User: How does an antibody grip a surface where oily side chains lie between a glutamate and an asparagine-rich loop? The target is a DUF5615 domain-containing protein.

Target: MKFLCDVHISYKLVNRLILLGFECIHVNNILNNWNTTDNEICSFADAGGFVVITKDADFRDSFLVRNTPKKLIKINLGNISNAELMDIIETNLAAIVKLDGYDSFLVEVDKNRLSYIAK

Starting Fv: VH: QVQLVQSGAEVKKPGSSVKVSCKASGYTFTNNAISWVRQAPGQGLEYLGIIYPVADVTNYNEKFKGRVTITADKSTSTAYMELSSLRSEDTAVYYCARIKIFTGNGGGSMDVWGQGTMVTVSS VL: DVVMTQSPLSLPVTLGQPASISCRSSQSLDHDDGNSLLYWFQQRPGQSPRRLIYKVSNRDSGVPDRFSGSGSGTDFTLKISRVEAEDVGVYYCMQNLQFPPTFGQGTKLEIK

Structure prediction before any mutation:
């Protein structure tokens, strides 16, 4: 499973995922860096088979309405530390990896639960 | 041993095109990007563009957009840069350089360079 | 585009003496993670560029520890503590915060 973190995701999460053995890119390392558009992120992710990690509701809306990006993790945790975010993602990573068998999925990460849509 | 090996020197007439190859070895081609940089005689370095073979996506320096085309062949681990409508000021050494993309810190930028390809444009 | 300005453009140095090369960017190269996306390359006569230092101060493998980088924001410095004959060449800074990556004009280091 490969990850693409959007501009609002800390490099600390990228480095944690790499340490855990995953291929992970921060959007600032590709294309137009921090100026890369949402459409460019979605196209790159779908063409390359990446799971997009975002805090931005526009990506969730795009998944639901336009079926892109095909694989998405939406962070709904509000104002938490990077350490808390990394722990929550790492704790749920085994469950998320099992979704890789689907053509598309959306995972929503909330304070008390992880929920998903897959097809 | 990571290597980028480029095609040989070329002499071209104004108005023609040149296509330079860059064959990668010693690493997983699709885990990396290939960028192209040129250097006119006695001058500095100028960035042309990049390809991400994993997604077959390119990005070009606006200065060269419309004249430069960068492609990759995953089966041969080879990137190509084609420059059209050549002018005398396009006379330069053309380099490919590797960019590691699976890194959280930007430390993979242009860490390995090809040997360079001299392109001479003269009438 | 981000403009990178190097000083000096020509640097004659006595063997064994220190050398210092300045690089200034037209805008801050600081990234949100506290790093600056500033790189140094060496080009020996007749050779391809070689990366020396990434992200201001991190030496690449095989680069002697007499090379050091420092700086932040818009102002960066490459230092060579004791210049050796093999250090002759042109040195370039590069930014990769904003596409396209851009290079300084180069600083030609020569032994006088």

Reply: It has to cover the nonpolar patches while giving nearby polar groups partners. All structures and binding outcomes here are computed rather than measured. Numbering is sequential along each chain; HC and LC mark the antibody's heavy and light chains, and unprefixed residues are the target's.

User: Describe the change in affinity from HC isoleucine 101 to leucine with LC glutamine 98 to histidine.

Reply: Predicted affinity rises, and both mutations carry forward. HC Leu101 rests against Ile25, as isoleucine does. LC His98 trades glancing contact with Asn33 and Asn35 for packing against Trp34. Pairing two rings may help, but neither mutation is tested alone.

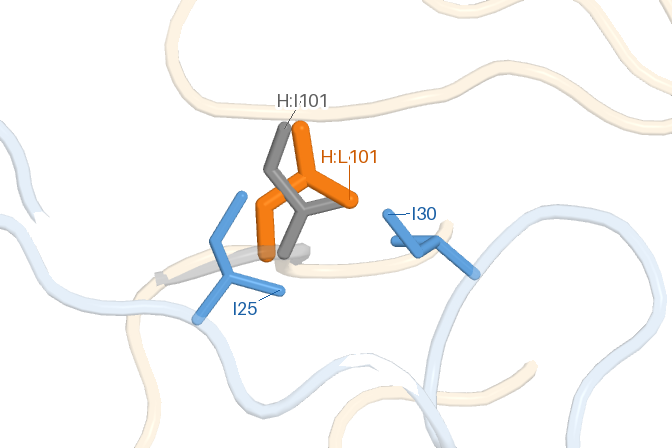
HC isoleucine 101 to leucine near Ile25 and Ile30, with the old side chain gray, the new orange and target residues blue. Here and below, any dashes link polar atoms that lie close in one sampled model; the text follows the consensus of the predictions, so the two can differ.

User: Would HC valine 54 to isoleucine with HC threonine 103 to valine be a gain or a loss?

Reply: A large predicted loss. HC Val54 lies against Phe50, while HC Thr103 grazes Val14, Ile18 and Cys24. The mutant cannot be placed reliably, so crowding near Phe50 and the missing hydroxyl are only possible causes.

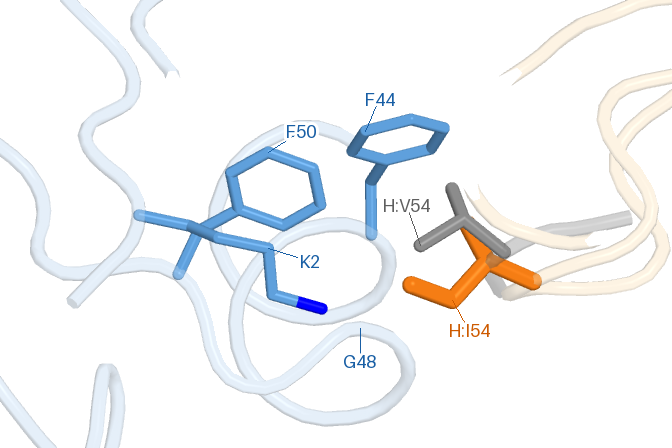
HC valine 54 to isoleucine near Phe44, Gly48 and Phe50.

User: Would HC tyrosine 52 to phenylalanine with HC leucine 101 to asparagine be preferred over the best design so far?

Reply: No, it is predicted to bind far worse. HC Tyr52 covers Ile30, Leu31 and Phe44 and hydrogen-bonds to the Leu31 backbone. The new geometry is uncertain, but phenylalanine lacks the bonding hydroxyl, and asparagine is a polar partner for oily Ile25.

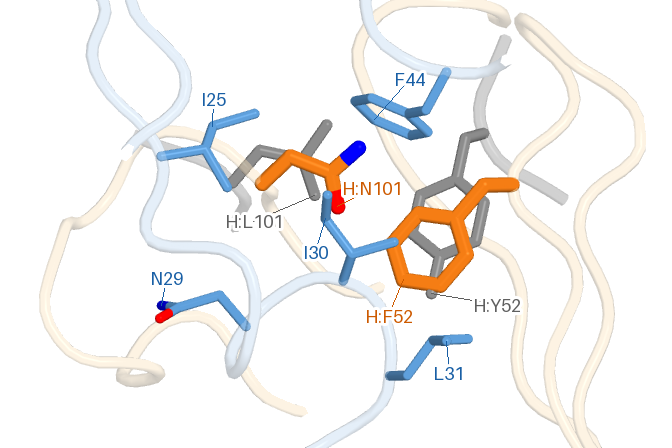
HC tyrosine 52 to phenylalanine and HC leucine 101 to asparagine near Ile25, Leu31 and Phe44.

User: Say what LC aspartate 33 to glycine with LC leucine 37 to tyrosine does to the interaction.

Reply: It greatly loosens the modelled interaction. LC Asp33 leans on Tyr11, and LC Leu37 brushes Asn28. Removing one side chain and enlarging the other may spoil that fit, though no dependable structure shows how.

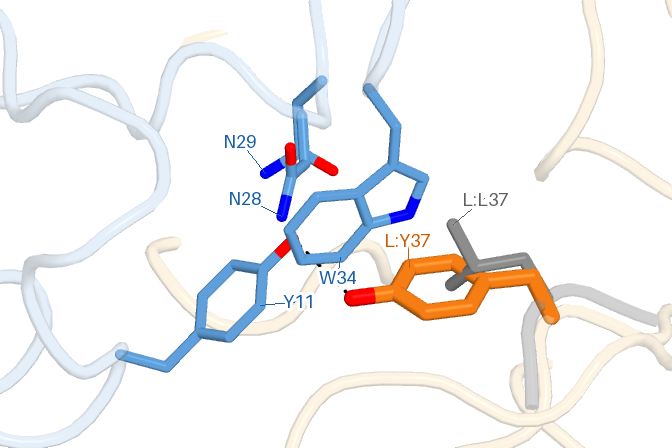
LC leucine 37 to tyrosine near Tyr11, Asn28 and Trp34.

User: How does HC asparagine 31 to lysine with HC glycine 108 to asparagine alter recognition?

Reply: Predicted recognition improves greatly, and both mutations stay. HC Asn31 hydrogen-bonds to Glu23, whereas HC Lys31 lies along it and forms a salt bridge. Charge pairing is the likelier explanation, since HC position 108 makes no lasting contact either way, but an indirect contribution remains possible.

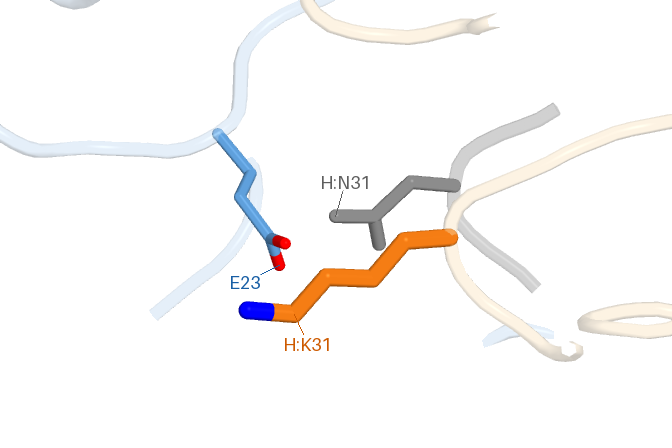
HC asparagine 31 to lysine beside Glu23.

User: What happens to affinity with HC lysine 31 to tyrosine and HC phenylalanine 102 to lysine?

Reply: Predicted affinity falls steeply. The charge facing Glu23 goes, as does the ring spanning Glu23, Cys24, Ile25 and Phe50. The mutant's placement is unclear, but lysine probably suits that largely nonpolar patch poorly.

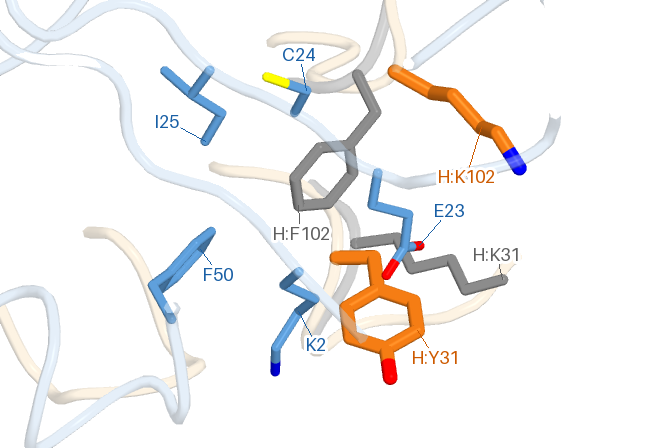
HC lysine 31 to tyrosine and HC phenylalanine 102 to lysine, overlaid on the earlier pose near Glu23, Ile25 and Phe50.

User: Is HC valine 54 to leucine with HC asparagine 105 to aspartate a gain or a loss?

Reply: A heavy predicted loss. HC Val54 nestles against Gly48 and Phe50, and HC Asn105 skims Asn29. Without a trustworthy mutant structure, either extra bulk or the new charge could be responsible.

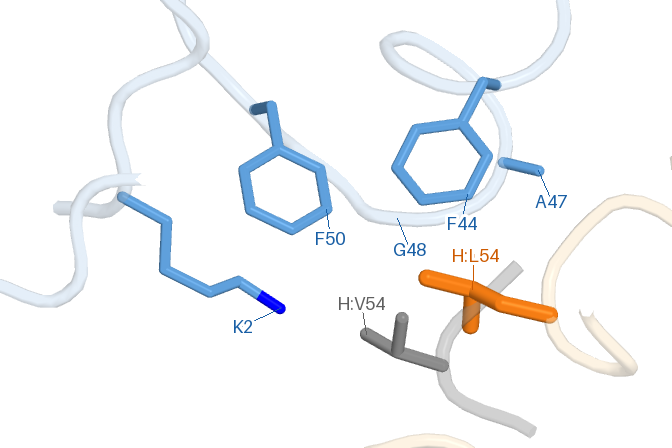
HC valine 54 to leucine near Gly48 and Phe50.

User: Would HC valine 57 to leucine be preferred?

Reply: No, the best design so far is predicted to bind better. Both side chains meet Phe44, so the contacts do not explain the difference.

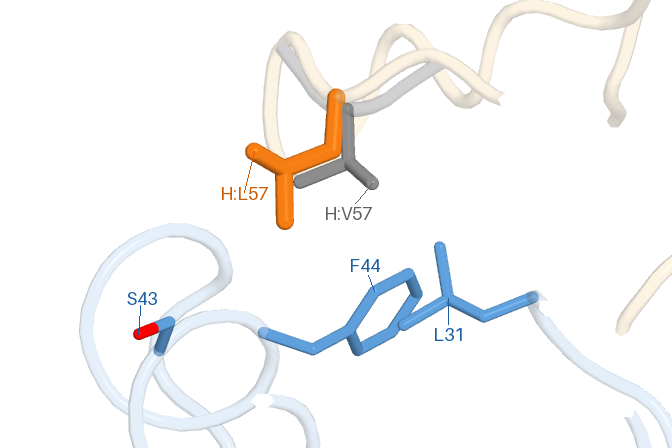
HC valine 57 to leucine near Leu31, Ser43 and Phe44.

User: Say what HC valine 57 to lysine does to the interaction.

Reply: It tightens the predicted interaction and is kept. Lysine preserves the Phe44 contact and adds packing and a hydrogen bond with Ser43. Its carbon chain and polar tip appear to serve both neighbours, outweighing a lost hydrogen bond between HC Asn59 and Asn32.

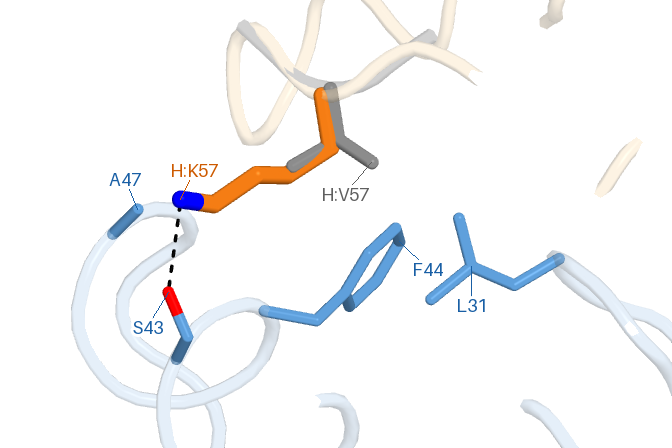
HC valine 57 to lysine near Ser43 and Phe44.

User: How does HC alanine 55 to valine with HC glycine 104 to lysine alter recognition?

Reply: Predicted recognition worsens sharply. HC Ala55 sits against Phe44 and Ala47, and HC Gly104 just reaches Asn15 and Ile18. Either larger replacement may lack room, though the new contacts are unresolved.

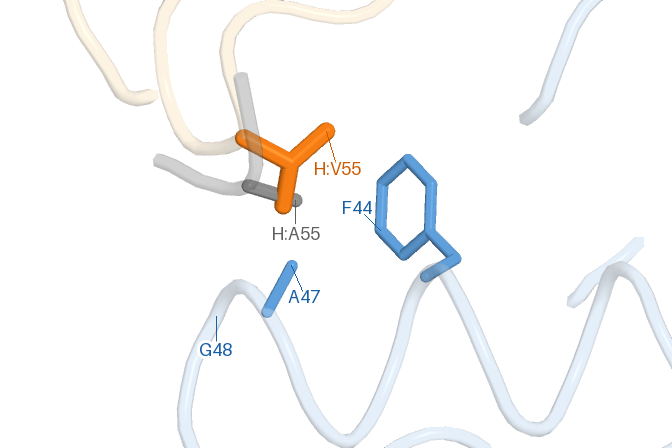
HC alanine 55 to valine near Phe44, Ala47 and Gly48.

User: Describe the change in affinity from HC lysine 31 to tyrosine with HC phenylalanine 102 to asparagine.

Reply: Predicted affinity falls. HC Tyr31 touches Glu23 without a salt bridge, while HC Asn102 loses Phe50 and only grazes Ile18, Glu23, Cys24 and Ile25. LC His31 also lets go of Tyr11. New contacts apparently fail to compensate: HC Val54 meets Phe44, HC Leu101 meets Asn29, and the HC Gly104 backbone hydrogen-bonds to Asn15.

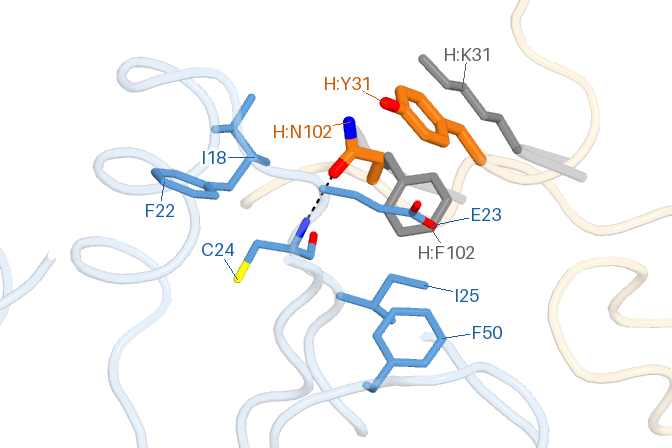
HC lysine 31 to tyrosine and HC phenylalanine 102 to asparagine near Glu23, Ile25 and Phe50.

User: Would HC leucine 101 to asparagine with LC leucine 97 to isoleucine be a gain or a loss?

Reply: A large computed loss. HC Leu101 covers Ile25, while LC Leu97 meets Trp34 and hydrogen-bonds through its backbone to Asn33. No convincing arrangement emerges for the mutant. Polarity beside Ile25 is again a suspect, as is isoleucine's branching near the backbone.

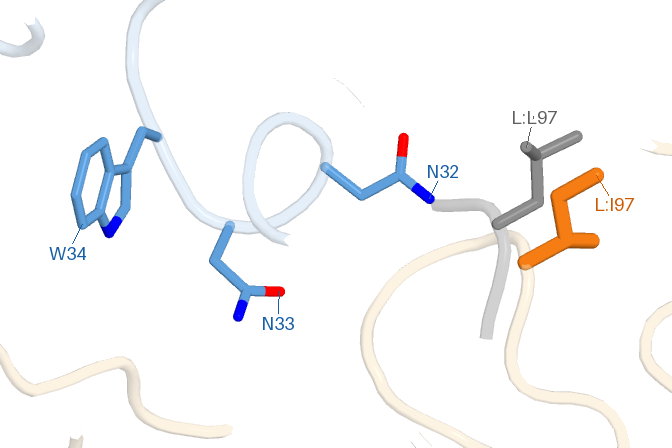
LC leucine 97 to isoleucine near Asn33 and Trp34.

User: Would HC lysine 57 to methionine with LC histidine 31 to aspartate be preferred?

Reply: No; predicted binding is about equal, so the best design so far stands. HC Met57 loses the Ser43 hydrogen bond but touches Leu31 as well as Ser43 and Phe44. LC Asp31 contacts Trp34 instead of Tyr11. Hydrogen bonds form from LC Asp33 to the Tyr11 backbone and from LC Asn96 to Asn33, while LC Leu97 loses its own. These exchanges may cancel out.

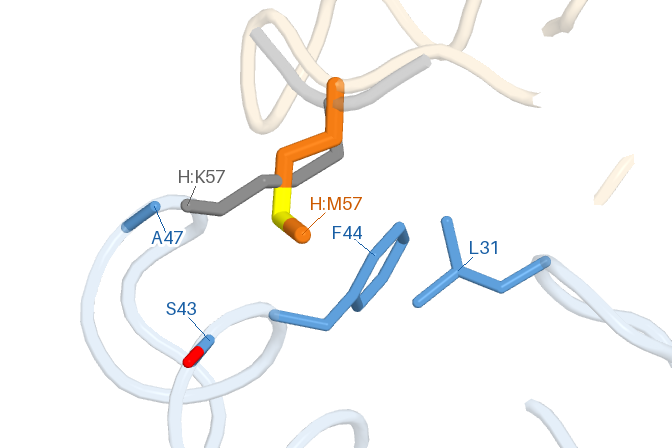
HC lysine 57 to methionine near Leu31, Ser43 and Phe44.

User: What does HC tyrosine 52 to histidine with HC valine 54 to alanine do to the interaction?

Reply: It loosens the predicted interaction severely. Smaller side chains may weaken the Leu31 hydrogen bond and leave Ile30, Phe44 and Phe50 less covered, but the modelled complex is too uncertain to tell.

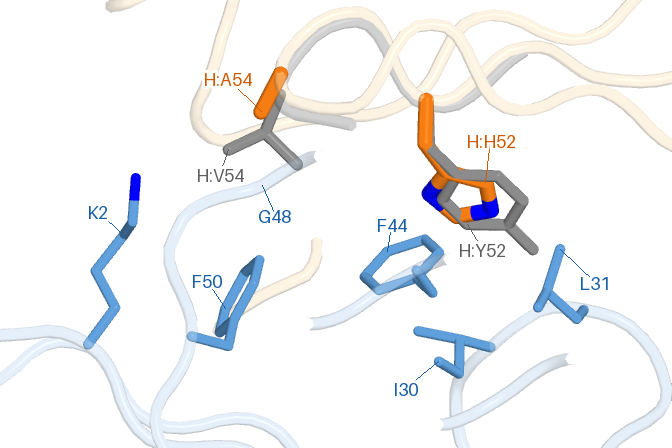
HC tyrosine 52 to histidine and HC valine 54 to alanine, overlaid on the earlier pose near Leu31, Phe44 and Phe50.

User: How does HC alanine 55 to glutamine alter recognition?

Reply: Predicted recognition becomes far worse through this mutation alone. Alanine's methyl fits against Phe44 and Ala47. Glutamine yields no reliable placement, suggesting that this helix leaves little room.

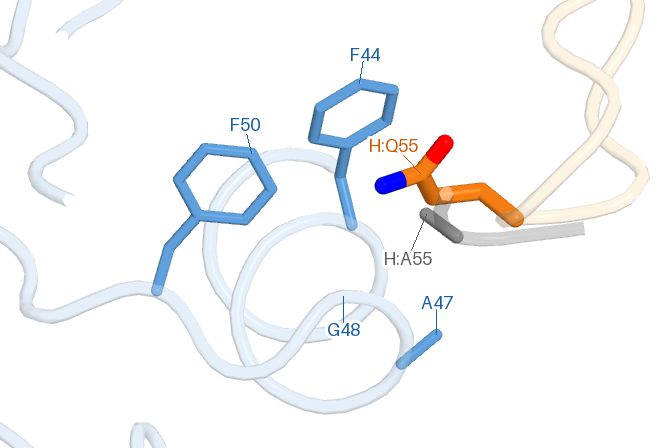
HC alanine 55 to glutamine near Phe44, Ala47 and Phe50.

User: Which design is best overall?

Reply: The one combining HC asparagine 31 to lysine, HC valine 57 to lysine, HC isoleucine 101 to leucine, HC glycine 108 to asparagine and LC glutamine 98 to histidine. It is predicted to bind far better than the start, with a confidently modelled interface.

Sequence: VH: QVQLVQSGAEVKKPGSSVKVSCKASGYTFTKNAISWVRQAPGQGLEYLGIIYPVADKTNYNEKFKGRVTITADKSTSTAYMELSSLRSEDTAVYYCARIKLFTGNGGNSMDVWGQGTMVTVSS VL: DVVMTQSPLSLPVTLGQPASISCRSSQSLDHDDGNSLLYWFQQRPGQSPRRLIYKVSNRDSGVPDRFSGSGSGTDFTLKISRVEAEDVGVYYCMQNLHFPPTFGQGTKLEIK

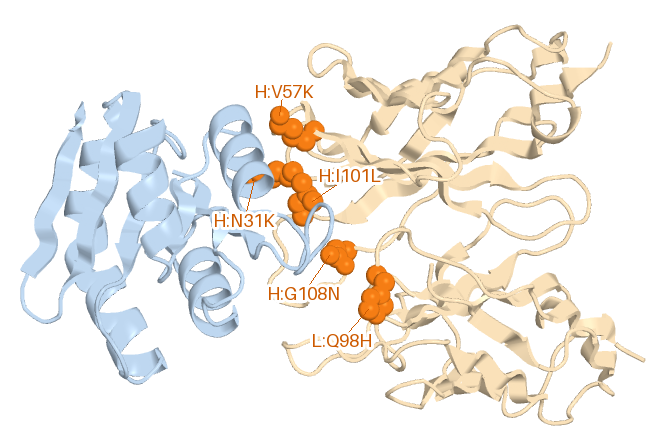
The final complex, with the target pale blue, the binder pale orange and changed side chains as orange spheres.

User: What does this target want from a binder?

Reply: The predictions favor a snug nonpolar core: HC Tyr52 on Ile30, Leu31 and Phe44 with its hydrogen bond, compact HC Val54 and HC Ala55 by Phe50 and Ala47, and hydrophobic HC Leu101 and HC Phe102 over Ile25. Around it, they favor a positive charge at HC position 31 for Glu23 and a long, unbranched side chain at HC position 57 for Ser43 and Phe44. LC His31, LC Asp33 and LC Leu97 engage Tyr11, Asn33 and Trp34, with some apparent room to rearrange.

The clearest thing to avoid is a bulky polar residue at HC position 55. Resizing HC Val54, replacing HC Tyr52 or making HC positions 101 and 102 polar also looks unfavorable, though that evidence comes only from paired mutations.